# Side-chain changes in a minibinder against a TfoX domain protein

The target is a TfoX N-terminal domain-containing protein from Actinomycetes, possibly a single domain of it. Its site spans strands and loops that mix methionines and aromatic rings with positively charged side chains.

Target sequence: MSYDEQLAERIRSALAAVPVIEKKMFGGLQFLVDGKIAIGATVDGDLLVRCDPSRTDELIGRPGAQRADMRGRKMSAGWITVSPEETRGVDLQFWVAVALENRAMDHKA

Starting minibinder, 63 residues: QNKEEKLEKVKKRVEKKVKEKKKEKGVDPMDILVEVYKELGINDSDIEFDPLAYEKADDLLNQ

Predicted structure:
Amino acid sequence: MSYDEQLAERIRSALAAVPVIEKKMFGGLQFLVDGKIAIGATVDGDLLVRCDPSRTDELIGRPGAQRADMRGRKMSAGWITVSPEETRGVDLQFWVAVALENRAMDHKA
Amino acid sequence: QNKEEKLEKVKKRVEKKVKEKKKEKGVDPMDILVEVYKELGINDSDIEFDPLAYEKADDLLNQ
Repeated sequence: MSYDEQLAERIRSALAAVPVIEKKMFGGLQFLVDGKIAIGATVDGDLLVRCDPSRTDELIGRPGAQRADMRGRKMSAGWITVSPEETRGVDLQFWVAVALENRAMDHKA
Repeated sequence: QNKEEKLEKVKKRVEKKVKEKKKEKGVDPMDILVEVYKELGINDSDIEFDPLAYEKADDLLNQ
């Protein structure tokens, strides 16, 4: 089944100034920066965010955020899902910034 | 089935990809899967996340 297309469109709009590649992957739509997932819409309708692993425990304290779990498998530190109702307005911009900051640090390394 | 063949290819390619990247720092099991799915041409298919392939990548990266 498909991902939440409205969430995907909101992510796309938030990334309009950022060079990304969109890939259908894992039943969702992933937005890749330099060949790696930065942020996406999961098959379950959640926002998938990749962050600095050291920030994981802090970030999952936010509304609707949790360690990413994909088909019953908890992902390593640095992977977060956020409920879509908590990704509106400035909240989406926050998660996009988290993803892009992580990509920028990884790109330089 | 075609899906099952693709999943077997994913598992085999995961092992090879990990060997290629094992010396690099900060390699995440998801990075392995993303590259394998892209190389096998299944990133546009209905093949969902394979938790067994993820576990294999994670296990091999921690050896």

All structures and binding effects here are computed, and none is measured. Each design makes one change to the parent, the best binder up to that point.

## 1. Ser45 to Gly

Does changing binder Ser45 to Gly affect binding?

Prediction: It doesn't appear to. Neither residue makes a lasting contact with the target from this loop position, so the hydroxyl seems dispensable in this pose. The parent stays.

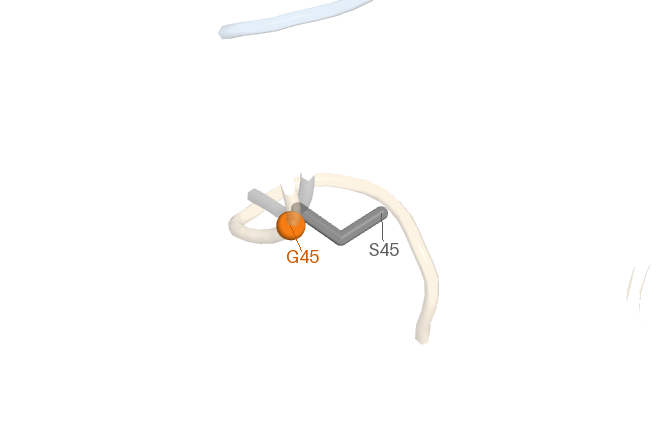
Ser45 to Gly, with the old side chain gray and the new one orange; target residues, blue in other close-ups, are too distant to be drawn. Throughout, dashed lines are the polar contacts of just the one model drawn; the discussion ignores those that don't recur across predictions.

## 2. Leu33 to Phe

Does changing binder Leu33 to Phe compromise binding?

Prediction: No, modelled binding is about the same. Either side chain rests against target Phe26 from helix 2. The binder's loop gains contacts with target Lys23 and Lys24, while Asp28 and Val34 lose contacts with target Ser76 and Phe26, respectively. These effects may cancel, and the change is not kept.

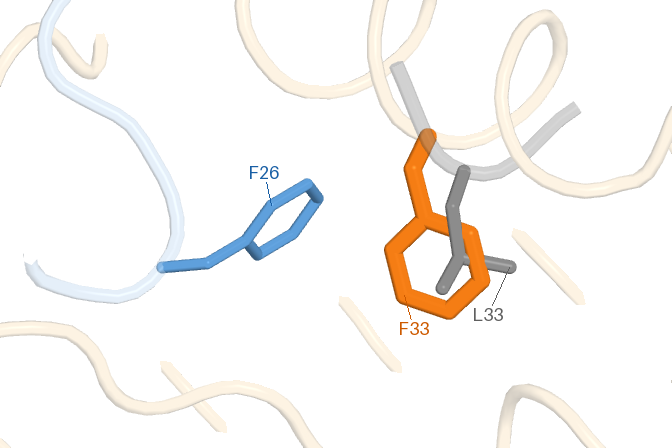
Leu33 to Phe, beside target Phe26.

## 3. Phe49 to Tyr

Is binding up, down or flat after binder Phe49 changes to Tyr?

Prediction: Down, by a large computed margin. In helix 3, Phe49 nestles among target Phe26, Met70, Arg71 and Met75, and its backbone hydrogen-bonds to Arg71. The variant has no reliable pose, but burying a hydroxyl in these largely nonpolar surroundings is a plausible cost. Phe49 stays.

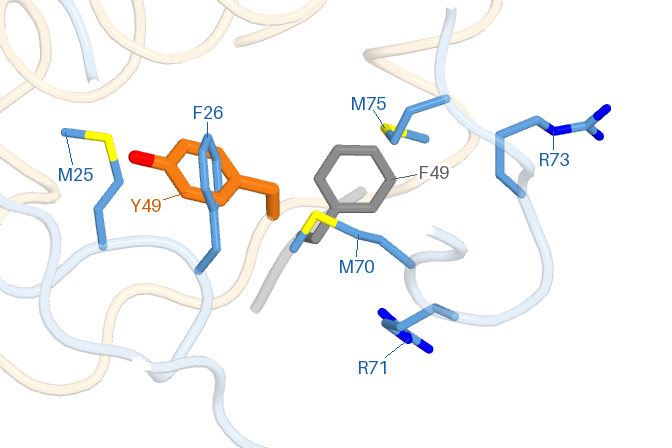
Phe49 to Tyr, laid onto the parent's pose, with target residues including Phe26, Met70, Arg71 and Met75.

## 4. Pro29 to Asp

Judge the binder's Pro29 to Asp variant: does binding drop?

Prediction: Yes, it is expected to drop sharply. Pro29, at the start of helix 2, only grazes target Ser76, and the variant cannot be placed with confidence. So little contact does not explain the loss; proline's rigid ring may help position its binder neighbours Asp28 and Met30. The change is discarded.

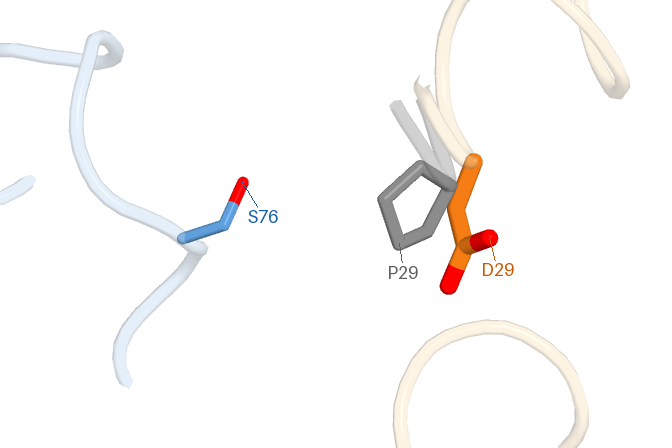
Pro29 to Asp, near target Ser76.

## 5. Asp31 to Arg

Does binding rise after binder Asp31 changes to Arg?

Prediction: No, predicted binding falls steeply. Asp31 in helix 2 lies against target Lys36 and forms a salt bridge with target Arg50. Arginine would bring a positive charge to these positive neighbours, so repulsion is a likely cause, although no dependable pose emerges. The parent keeps Asp31.

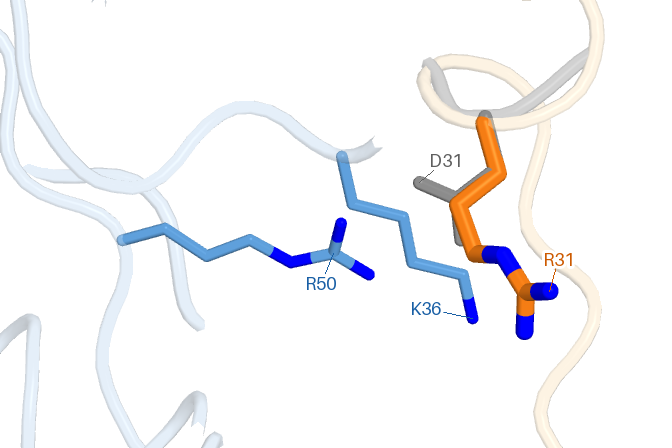
Asp31 to Arg, laid onto the parent's pose, with target Lys36 and Arg50.

## 6. Asp28 to Leu

Does changing binder Asp28 to Leu affect binding?

Prediction: It seems to: modelled binding weakens greatly. From its loop, Asp28 hydrogen-bonds to target Ser76 and Trp79 and leans on the tryptophan. A leucine side chain cannot make those bonds, which may be why the variant's placement is uncertain. Asp28 is retained.

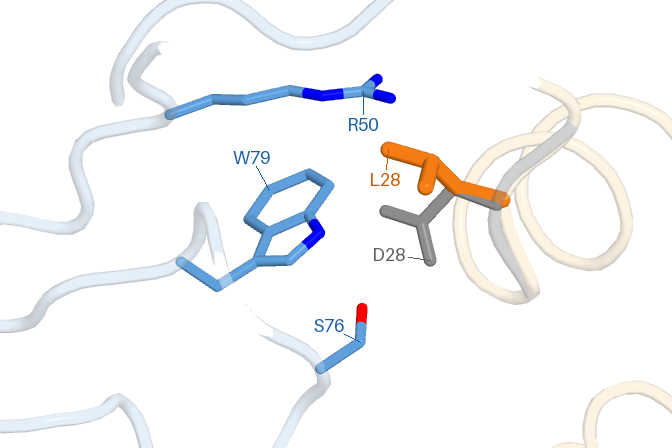
Asp28 to Leu, laid onto the parent's pose, with target Arg50, Ser76 and Trp79.

## 7. Glu55 to Trp

Does changing binder Glu55 to Trp compromise binding?

Prediction: It doesn't; it strengthens predicted binding. Glu55 in helix 3 forms a salt bridge with target Arg73. Tryptophan gives up that charge pairing but still lies against Arg73 and also reaches target Met70, both suitable partners for a broad aromatic ring.

The pose shifts too. Binder Met30 trades target Met75 for Ile37, and binder Leu33 and Ser45 meet target Met25. Asp28 loses its bond to target Ser76, and Val34 leaves target Phe26. The benefit may come from both the ring and the new seating. This design becomes the parent.

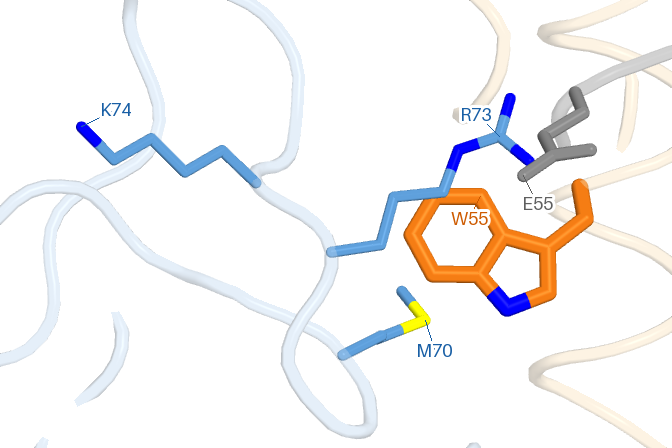
Glu55 to Trp, with target Met70, Arg73 and Lys74.

## 8. Ser45 to Gly

With Trp55 in place, is binding up, down or flat after binder Ser45 changes to Gly?

Prediction: Down, as modelled. In this parent, Ser45 touches target Lys24 and Met25 and hydrogen-bonds to the backbone of target Phe26 and Gly27. Glycine holds none of these contacts, and binder Ile47 loses some of its own. The change was neutral in design 1, probably because serine then had no contacts to lose. Ser45 stays.

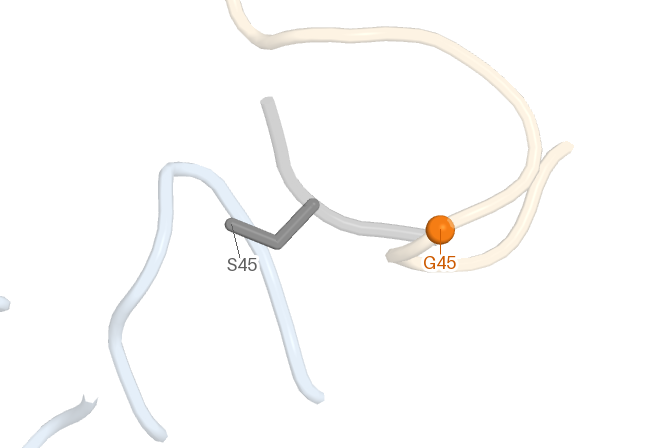
Ser45 to Gly, with the parent laid onto the new pose and no target residue near enough to draw.

## 9. Ile47 to Leu

Judge the binder's Ile47 to Leu variant: does binding drop?

Prediction: Yes, computed binding drops. Ile47 in helix 3 fits against target Phe26, Gly27 and Val43, with a backbone hydrogen bond to target Arg71. Leucine has no persistent contact, and binder Ser45 loses part of its hold. The two side chains are equal in size, so the position of the branch probably matters. Ile47 is kept.

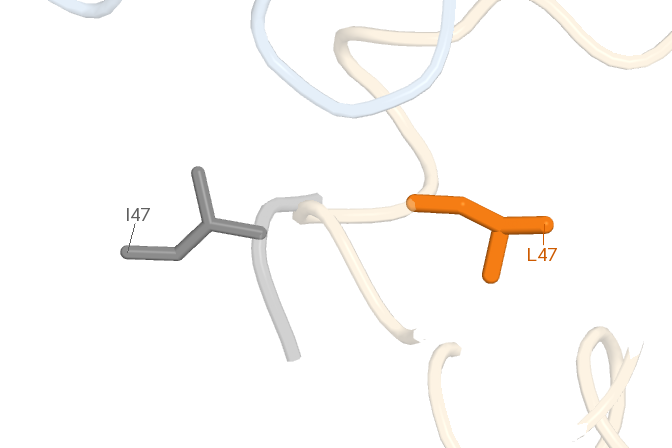
Ile47 to Leu, with the parent laid onto the new pose and no target residue within drawing range.

## 10. Tyr54 to Val

Does binding rise after binder Tyr54 changes to Val?

Prediction: No, it is expected to fall a long way. From helix 3, Tyr54 spans target Phe26, Met70 and Met75 and hydrogen-bonds to the backbone of target Ser76. Valine keeps only Met70, apparently being too short to cover the patch, and has no hydroxyl to offer. The parent stands.

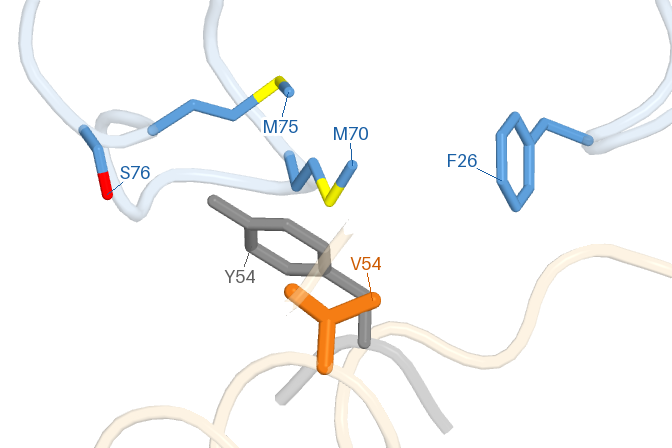
Tyr54 to Val, with target Phe26, Met70, Met75 and Ser76.

## 11. Asp28 to Trp

Does changing binder Asp28 to Trp affect binding?

Prediction: It seems to: predicted binding is much weaker. In this parent, Asp28 forms a salt bridge with target Arg50 as well as a hydrogen bond to target Trp79. The variant yields no trustworthy pose. As with leucine, losing the carboxylate is a likely cause, and bulk may add to it. The change is dropped.

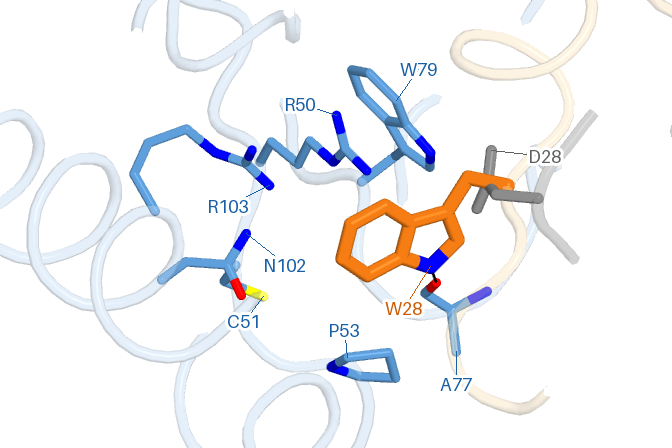
Asp28 to Trp, with target residues including Arg50, Ala77 and Trp79.

## 12. Val34 to Gln

Does changing binder Val34 to Gln compromise binding?

Prediction: Yes, modelled binding is compromised. Val34 in helix 2 sits against target Met25 and Ile37, whereas glutamine only brushes target Leu32, Gly35, Lys36 and Ile37. A polar amide seems ill suited to this greasy spot, and a new salt bridge from binder Asp44 to target Lys23 does not make up the loss. Val34 remains.

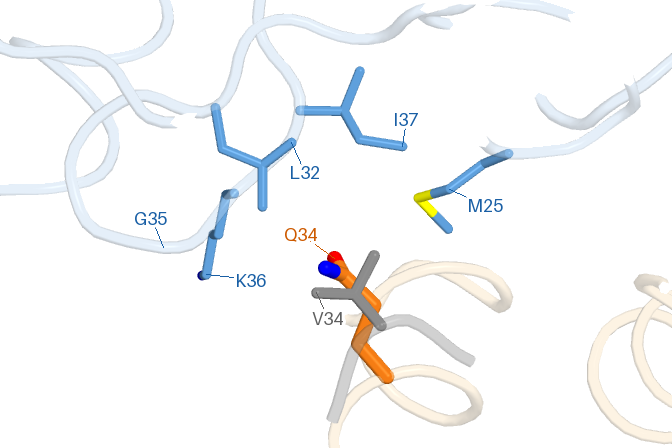
Val34 to Gln, with target Met25, Leu32, Gly35, Lys36 and Ile37.

## 13. Asn43 to Thr

Is binding up, down or flat after binder Asn43 changes to Thr?

Prediction: Up, as computed. In the loop, Asn43 makes only glancing contact with target Lys23 and Lys24, and threonine just skims Lys24. Elsewhere, binder Asp28 settles against target Arg50. The local contacts do not explain the gain, though threonine's branched side chain might steady the loop. Thr43 joins Trp55 in the new parent.

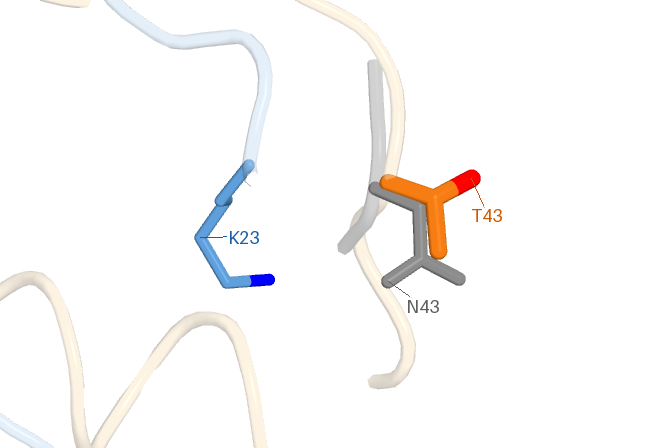
Asn43 to Thr, near target Lys23.

## 14. Asp28 to Val

Judge the binder's Asp28 to Val variant: does binding drop?

Prediction: Yes, predicted binding drops heavily. Valine scarcely reaches target Arg50 and Trp79, giving up aspartate's salt bridge and hydrogen bond. Leucine, tryptophan and valine differ in size yet all fare badly, which points to the missing carboxylate. The parent is unchanged.

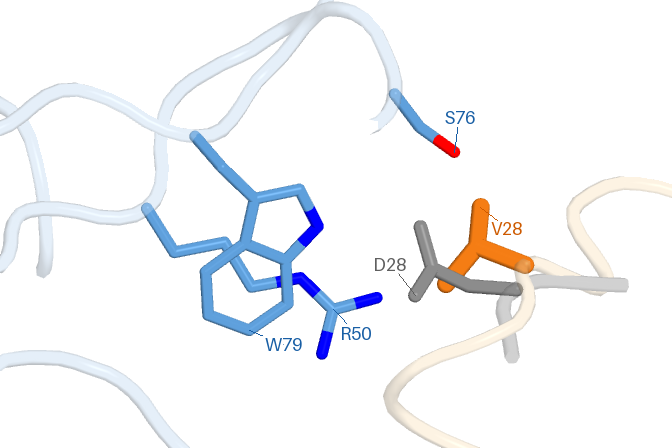
Asp28 to Val, with target Arg50, Ser76 and Trp79.

## 15. Leu33 to Phe

With Thr43 and Trp55 in place, does binding rise after binder Leu33 changes to Phe?

Prediction: No, modelled binding falls sharply. Leu33 now touches both target Met25 and Phe26, but phenylalanine keeps only Phe26. Binder Met30 also parts from target Ile37, and Ser45 from target Met25. The ring tolerated in design 2 may fit poorly in the shifted pose. Leu33 stays.

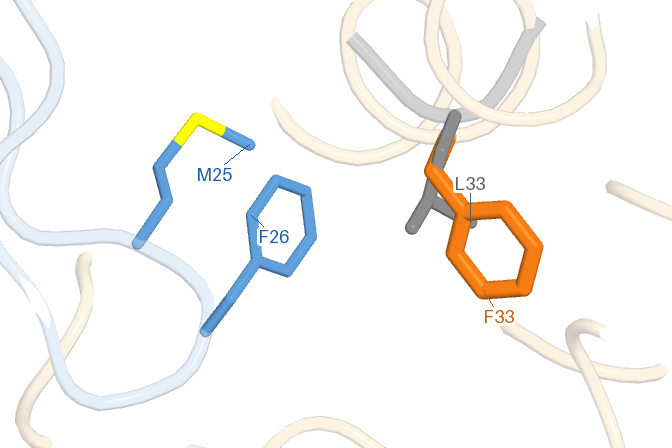
Leu33 to Phe, with target Met25 and Phe26.

## 16. Pro51 to Val

Does changing binder Pro51 to Val affect binding?

Prediction: It seems to: computed binding improves. In helix 3, valine keeps proline's contacts with target Met70 and Arg71 but loses Phe26. Binder Trp55 gains target Arg71, while Ser45 loses contacts with target Lys24, Met25 and Phe26. This mixed exchange does not clearly explain the gain; removing proline's constraint may let the helix settle differently. The change is kept.

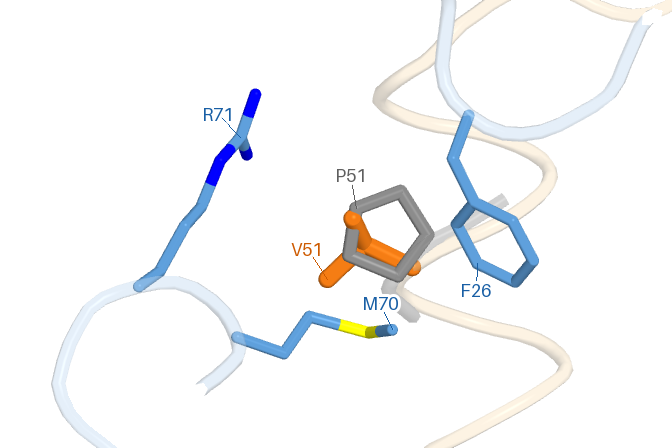
Pro51 to Val, with target Phe26, Met70 and Arg71.

## What this target wants from a binder

Design 16 is the best overall. It combines Glu55 to Trp, Asn43 to Thr and Pro51 to Val, has a confidently modelled interface, and is predicted to bind far better than the start.

Final sequence: QNKEEKLEKVKKRVEKKVKEKKKEKGVDPMDILVEVYKELGITDSDIEFDVLAYWKADDLLNQ

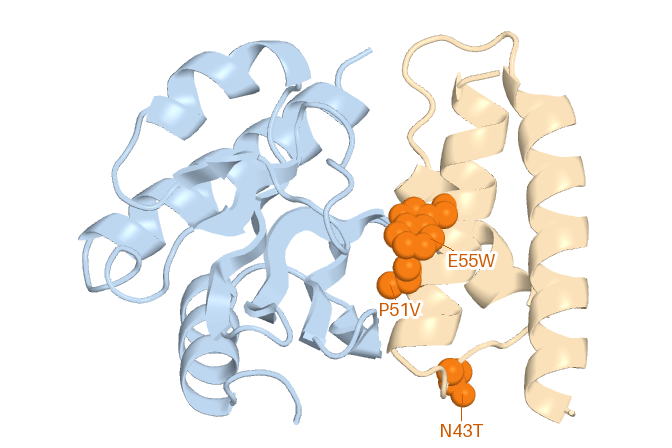
The final complex, with the target pale blue, the binder pale orange and side chains that differ from the start as orange spheres.

The predictions favor acidic side chains at binder positions 28 and 31: Asp28 facing target Arg50 and Trp79, and Asp31 facing target Lys36 and Arg50. Binder Glu48 also pairs with target Arg71, and binder Asp58 and Asp59 with target Arg73, though no design tests them.

Around target Met25, Phe26 and Ile37, they favor aliphatic side chains at binder Leu33, Val34 and Ile47. Toward the target loop from Met70 to Met75, they favor aromatic Tyr54 and Trp55 alongside compact Val51. Binder Thr43 and Phe49 are preferred too, although neither is among the final interface's main contacts.

The predictions argue against removing the acids at 28 and 31, adding polarity at 34 or 49, shortening Tyr54, moving the branch of Ile47, or replacing Pro29 with Asp. They also disfavor Phe33 and Gly45 in the later parents where these are tried, so a change that looks harmless in one pose needs checking again when the pose moves.